Designing a Small Binder for 4-Oxalocrotonate Tautomerase

How can a small protein hold a surface that offers a strand's backbone, a greasy helical face and scattered charges all at once? Each calls for different chemistry, and any polar group buried along the way must find a substitute for the water it loses. That was the problem posed by this site on 4-oxalocrotonate tautomerase from Leeuwenhoekiella.

The target sequence: MPHIVLKSFPLSEEERVAVTTALSQALQQSLGKSEASISIAIEEVSKEDWNETVYQPEILPNLEKLTKKPGYSY

The starting design, an 89-residue minibinder: SSEEEEEEELERNAARYAREYIREARNAGRSERYARRFARAGINALKALLRVLRSFRGKSDMNLFLSLREDRITIFVEIFEREELSAAQ

A model of the two together, with the target as the first chain:
């Protein structure tokens, strides 16, 4: 079952709804999966918390596997 | 021009990223055909996300990138809001 985790700087409620819809539709179209088989989680993380909760545990260990490397480090 | 460069970079990275993800799938005994399709789906999702956020944020500086692992897509989004907020708000 495809699962998307979005780790993002804060989004508005309208943005969250639109983003969830767009991600779901893109996966349905690309994989031929039903809406019911797709799950999406949005985890909003402040800029202040980004290093400890996102950069160190998720970005840095996978740095060579990202579509783009961040231009910053901690 | 940086927006056009971001779209071009995303397309160039699609082929590179798919190759790496497919190699990992092969080494793990997973289907290369599925891995190729899944990588494309992740990139399509990232592009859809970029377009949606642009419709809300205009030309704000944003970093979007993804990591693929088995059937999980993790997308990272950084949105930089500066003192000189874009005229589009």
């Amino acid at each position: 079952m495809p699962h998307i985790v979005l780790k993002s700087f804060p989004l508005s409620e309208e943005e969250r709804v639109a983003v969830t819809t767009a991600l779901s539709q893109a996966l349905q179209q690309s994989l031929g999966k039903s809406e019911a088989s797709i799950s999406i989680a949005i985890e909003e993380v402040s800029k202040e918390d980004w290093n400890e909760t996102v950069y160190q545990p998720e970005i840095l260990p996978n740095l060579e596997k990202l579509t783009k490397k961040p231009g910053y480090s901690y | 021009s940086s927006e056009e460069e971001e779209e071009e970079e995303l397309e160039r990275n699609a082929a590179r990223y798919a190759r790496e993800y497919i190699r990992e799938a092969r080494n793990a005994g997973r289907s290369e055909r599925y891995a190729r399709r899944f990588a494309r789906a992740g990139i399509n999702a990232l592009k859809a996300l970029l377009r949606v956020l642009r419709s809300f944020r205009g030309k704000s500086d944003m970093n979007l990138f993804l990591s693929l692992r088995e059937d999980r897509i993790t997308i990272f989004v950084e949105i930089f809001e500066r003192e000189e907020l874009s005229a589009a708000q």

All the structures and binding effects here were computed rather than measured, and they may be mistaken. Each round made two mutations in the current lead, which at first was the starting design.

In round one the binder was altered by R72K and E78L, and its predicted grip stayed about as it was. Binder residue 72 shifted its contact from the target's His3 to Val5. Leucine at 78 still lay against the target's Trp50 and Tyr72, but lost glutamate's hydrogen bonds to them and its contact with Phe9. A new salt bridge from binder Glu84 to target Lys47 may have compensated. Neither mutation was kept.

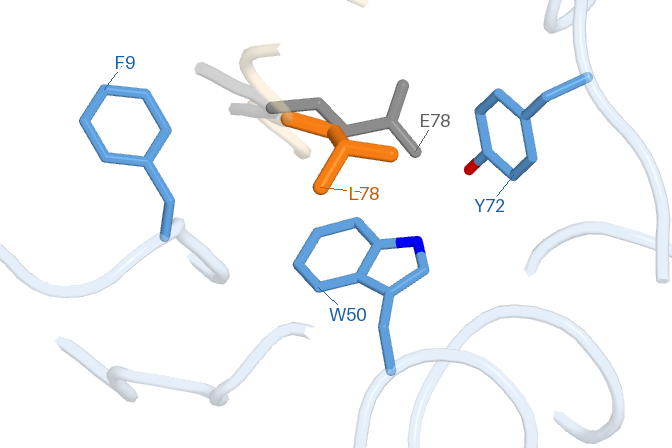
E78L beside the target's Phe9, Trp50 and Tyr72, with the old side chain in gray, the new one in orange and target residues in blue. These views use one predicted model apiece and draw its polar contacts as dashes; only those that persist from model to model count as bonds in the text.

R57S and E78D, in round two, likely left complex formation unaffected. Binder Arg57 had formed a salt bridge with the target's Glu15 and a hydrogen bond to the Pro10 backbone, whereas serine made no lasting contact. The shorter aspartate at 78 touched only target Tyr72. The contacts did not explain why these losses cost so little, and the lead stayed unchanged.

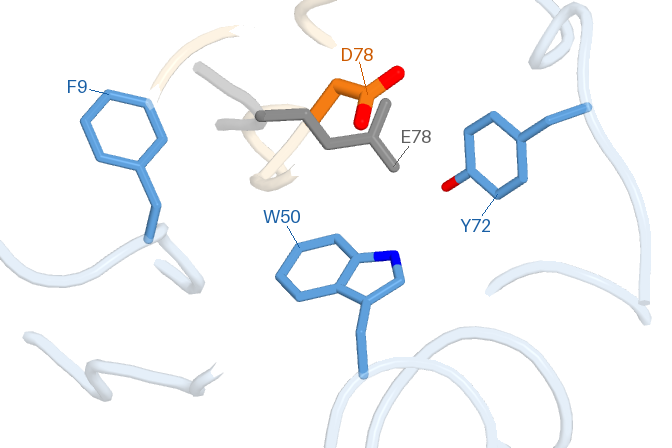
E78D with the target's Phe9, Trp50 and Tyr72.

In round three, the modelled interaction of the N44Y and L53Q variant lost strength against the current lead. Tyrosine at 44 gave up asparagine's hydrogen bond to the target's Ser30. Glutamine at 53 only grazed target Val19, where leucine had sat snugly, and a polar amide was plausibly a poor match for that greasy neighbor. Either mutation could have been responsible.

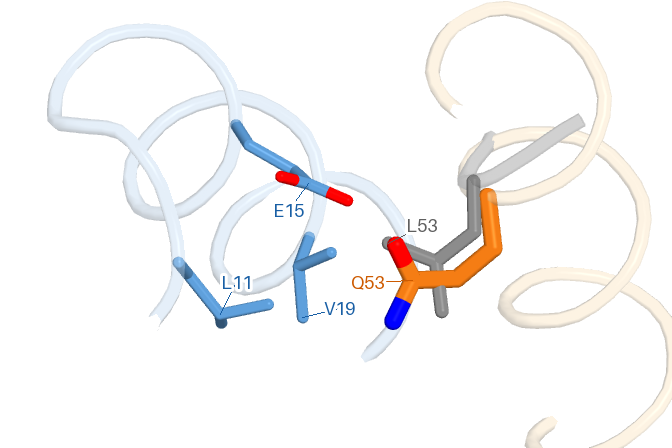
L53Q with the target's Leu11, Glu15 and Val19.

When N63D and L85V were introduced in round four, binding was predicted to improve. Binder Asn63 had only brushed the target's Lys68. Aspartate, similar in size but negative, formed a salt bridge with it, hydrogen-bonded to the Gly71 backbone and rested against Tyr72. Binder residue 85 had no lasting contact before or after, so the aspartate seemed the likelier cause, though it was not tested alone. This variant became the current lead.

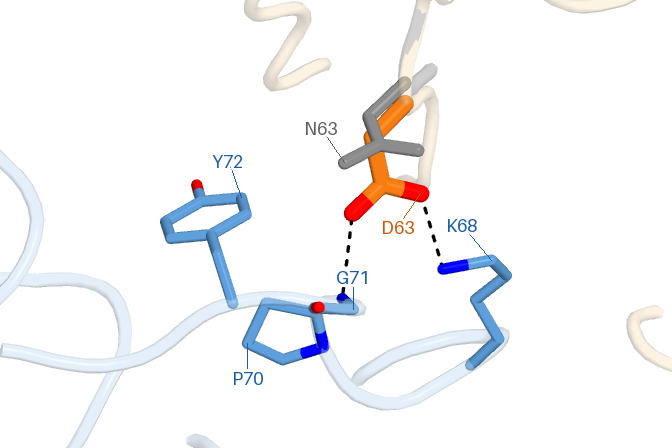
N63D with the target's Lys68, Pro70, Gly71 and Tyr72.

Round five altered the binder by L49Y and D63K, and its predicted grip loosened. Lysine at 63 lost the aspartate's interactions and set a positive charge near the target's Lys68, where repulsion would be expected. Tyrosine at 49 retained contact with target Leu6 and Val19 and added a hydrogen bond to Ser8. However, the backbone bond between binder Val77 and target Phe9 disappeared, so the bulkier ring may have contributed too.

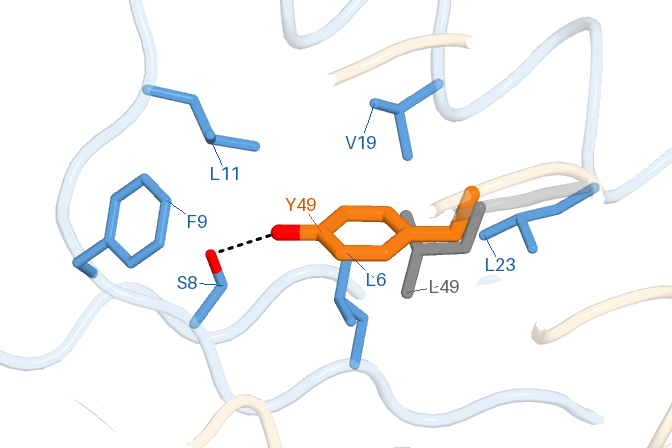
L49Y among the target's Leu6, Ser8, Phe9, Leu11, Val19 and Leu23.

L66F and F80Y, in round six, likely made little difference to complex formation. Binder residue 66 held the target's Thr67 partly through backbone hydrogen bonds, which phenylalanine preserved. Tyrosine at 80 drew away from target Tyr72, while binder Glu78 gained hydrogen bonds to that residue and Trp50. Gains and losses may have cancelled, and the lead stood.

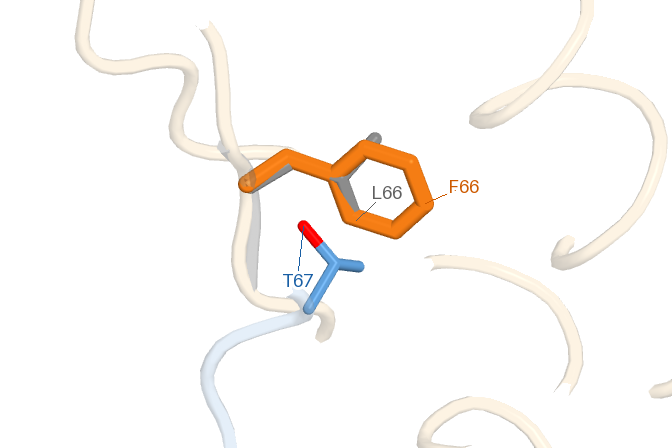
L66F beside the target's Thr67.

In round seven, the computed interaction of the F56A and I73T variant fell far below that of the current lead. Binder Phe56 had covered Glu14, Glu15 and Ala18 on the target's helix, but alanine reached only Glu15. Threonine at 73 lost isoleucine's contacts with target Ile4 and Leu27, along with the backbone bond to Val5. Both mutations removed nonpolar surface, which probably weakened the helix contact and strand pairing together.

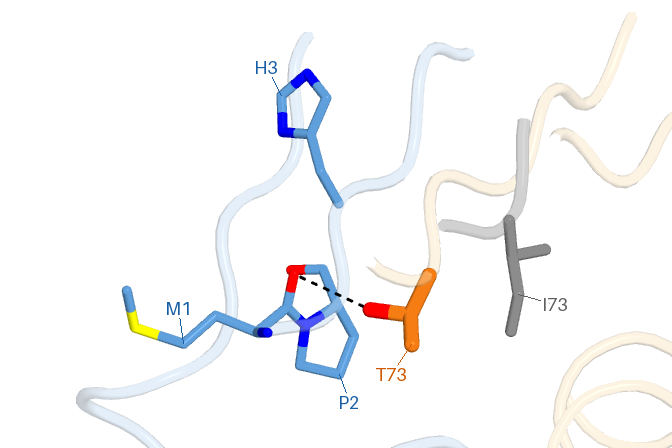
I73T with the target's Met1, Pro2 and His3, the old binder overlaid on the new pose.

With D71V and T74Y introduced in round eight, binding was predicted to weaken sharply. Binder Asp71 had hydrogen-bonded to the backbone of the target's Met1 and His3, and valine kept neither link. Tyrosine at 74 reached target Val54, Glu58, Ile59 and Leu66, far more than threonine had, but the whole binder shifted. Losing the aspartate's anchorage, making room for the ring, or both may have displaced it.

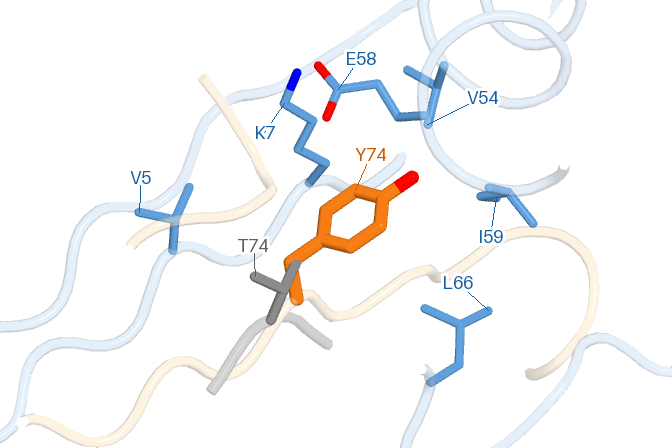
T74Y with the target's Val5, Lys7, Val54, Glu58, Ile59 and Leu66.

In round nine the binder received Y17K and F56L, and its modelled hold slackened. Lysine at 17 kept tyrosine's contacts with the target's Leu66 and Thr67 and added a hydrogen bond to the Glu64 backbone. Leucine at 56, like alanine before it, touched only target Glu15. That shared loss suggested that a broad ring suited this helix, although neither replacement was made alone.

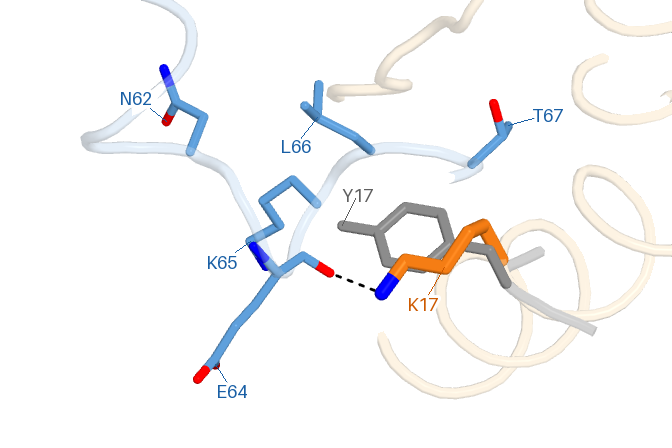
Y17K with the target's Asn62, Glu64, Lys65, Leu66 and Thr67.

E3L and N13E, in round ten, likely favored complex formation. Binder Asn13 had been just within reach of the target's Thr67, whereas glutamate settled against Lys68. No salt bridge was seen, but more negative charge near that lysine may have helped. Binder residue 3 made no lasting contact in either form, so any effect there was presumably indirect. Both mutations were carried into the new lead.

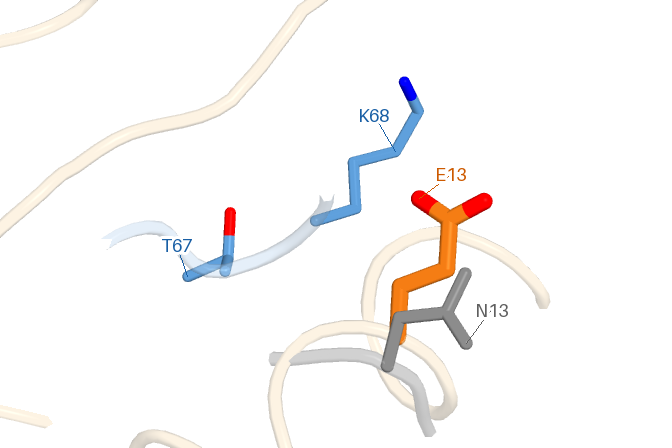
N13E with the target's Thr67 and Lys68.

In round eleven, the F38M and F80Y variant was predicted to bind far more weakly than the current lead. Methionine at 38 still met the target's Leu31, and tyrosine at 80 again eased away from target Tyr72. Binder Arg57 and Asp63 lost their hydrogen bonds to the target backbone. Because F80Y had been tolerated in round six, suspicion fell on replacing a rigid ring with flexible methionine, though the lead had changed in between.

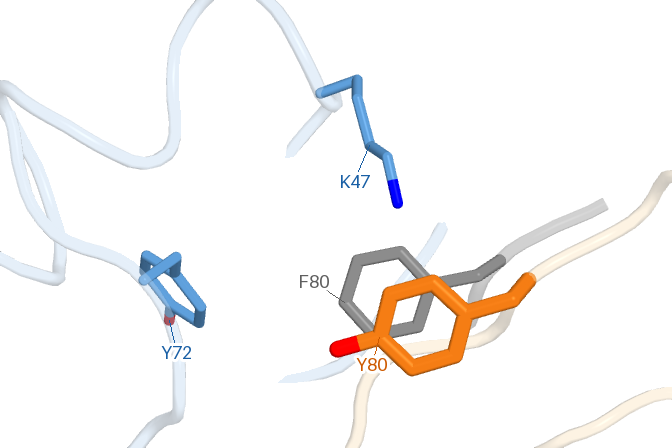
F80Y with the target's Lys47 and Tyr72.

When L66F and S67G were introduced in round twelve, binding was expected to weaken. Phenylalanine again preserved the bonds to the target's Thr67, and binder residue 67 only skimmed target Lys65 and Leu66 in either form. These contacts offered little explanation. Glycine allows a backbone much more freedom, so it may have destabilized this binder strand.

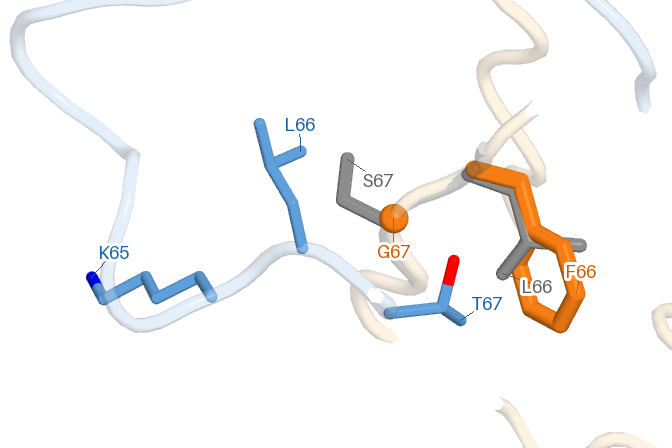
L66F and S67G with the target's Lys65, Leu66 and Thr67.

Round thirteen altered the binder by I75F and F76M, and its predicted grip loosened greatly. Phenylalanine at 75 kept the strand pairing and extended its contacts from the target's Leu6 to Ile4 and Leu23. Methionine at 76 retained target Lys7 and Val54 but lost Glu58, Ile59 and Leu66. The missing ring at 76 was a plausible cause, as was crowding at 75.

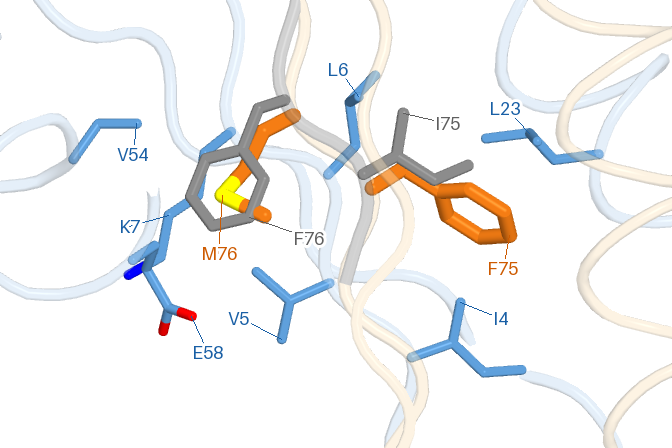
I75F and F76M with the target's Ile4, Val5, Leu6, Lys7, Leu23, Val54 and Glu58.

Y34A and L66F, in round fourteen, likely disfavored complex formation. Binder Tyr34 had only glanced off the target's Pro2, alanine made no lasting contact, and residue 66 held target Thr67 as before. Yet binder Asp63 and Asp71 lost hydrogen bonds to the target backbone. The tyrosine may have supported the binder's own fold, though L66F could not be excluded.

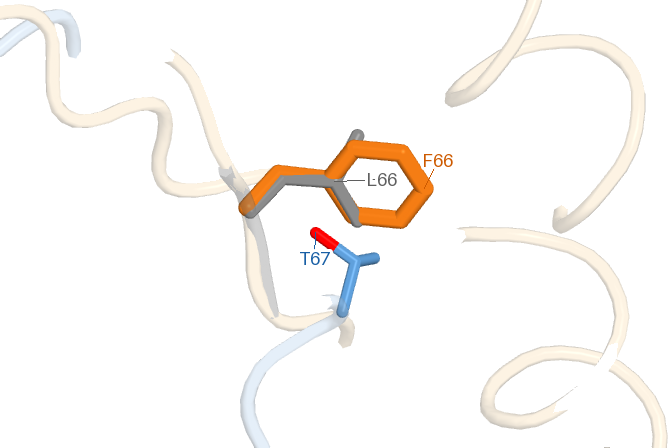
L66F next to the target's Thr67.

In round fifteen, the modelled interaction of the L64I and S67G variant lost a great deal of strength against the current lead. Both positions remained marginal contacts, 64 near the target's Lys68 and 67 near its Lys65 and Leu66. Farther away, binder Arg57 lost its bond to the target's Pro10 backbone. With glycine at 67 present in both this variant and round twelve's, a disturbed strand was a reasonable but unproven explanation.

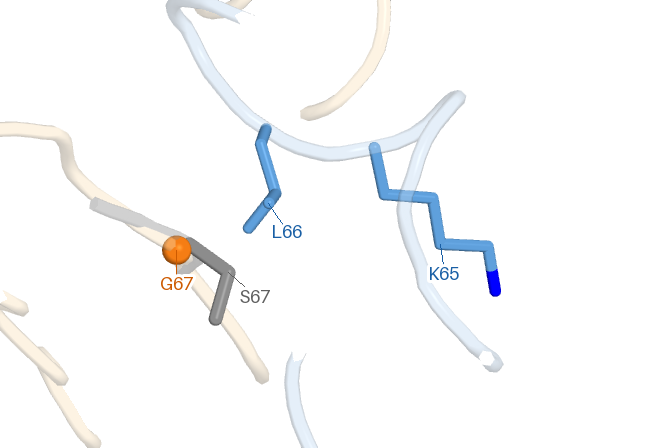
S67G with the target's Lys65 and Leu66.

With R72L and E78D introduced in round sixteen, binding was predicted to weaken severely, and the binder could not be placed reliably. In the lead, binder Arg72 had lain against the target's His3 and Val5, while Glu78 formed a salt bridge with Lys47 and touched Trp50 and Tyr72. E78D had been tolerated in the starting design, as had lysine at 72, hinting that 72 needed a long, positive side chain. Without a trustworthy pose, that remained a guess.

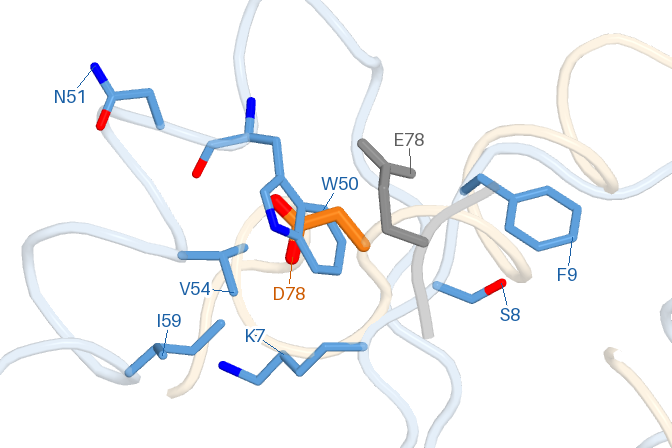
E78D with the target's Lys7, Ser8, Phe9, Trp50, Asn51, Val54 and Ile59, the variant overlaid on the earlier design's pose.

The best design was therefore the lead from round ten, carrying E3L, N13E, N63D and L85V. It was predicted to bind far better than the starting design, with a confidently modelled interface.

Its sequence: SSLEEEEEELEREAARYAREYIREARNAGRSERYARRFARAGINALKALLRVLRSFRGKSDMDLFLSLREDRITIFVEIFEREEVSAAQ

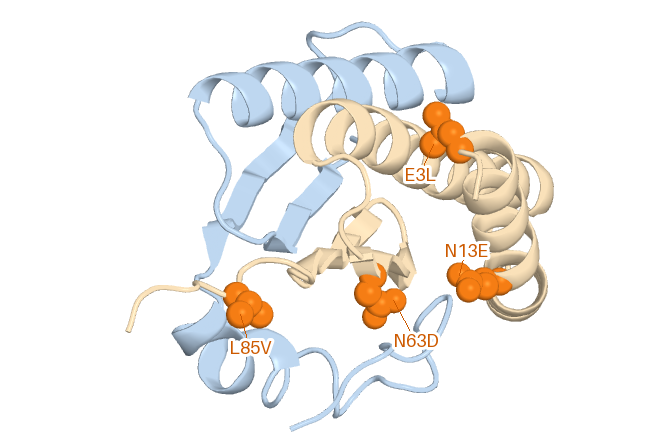
The whole final complex, with the target in pale blue, the binder in pale orange and side chains that differ from the start as orange spheres.

So what did this target want? The predictions favored a binder strand paired with the target's His3, Val5 and Lys7, with aspartate at binder position 71, a basic residue at 72, isoleucines at 73 and 75, a small residue at 74 and phenylalanine at 76. Against the target's helical face and nearby strand, they favored leucines at 49 and 53 and phenylalanines at 38 and 56, with Asn44 bonding to target Ser30. Near the target's Lys68 they favored acidic side chains, at binder positions 63 and 13.

Binder positions 57, 66, 78 and 80 each accepted a change in at least one setting. Since mutations always came in pairs, these preferences remained inferences. The predictions argued against positive charge at 63, glycine at 67, polar replacements for nonpolar contacts, and giving up the rings at 34, 38, 56 and 76. They also argued against extra bulk at 49, 74 and 75, where new contacts came with weaker computed binding.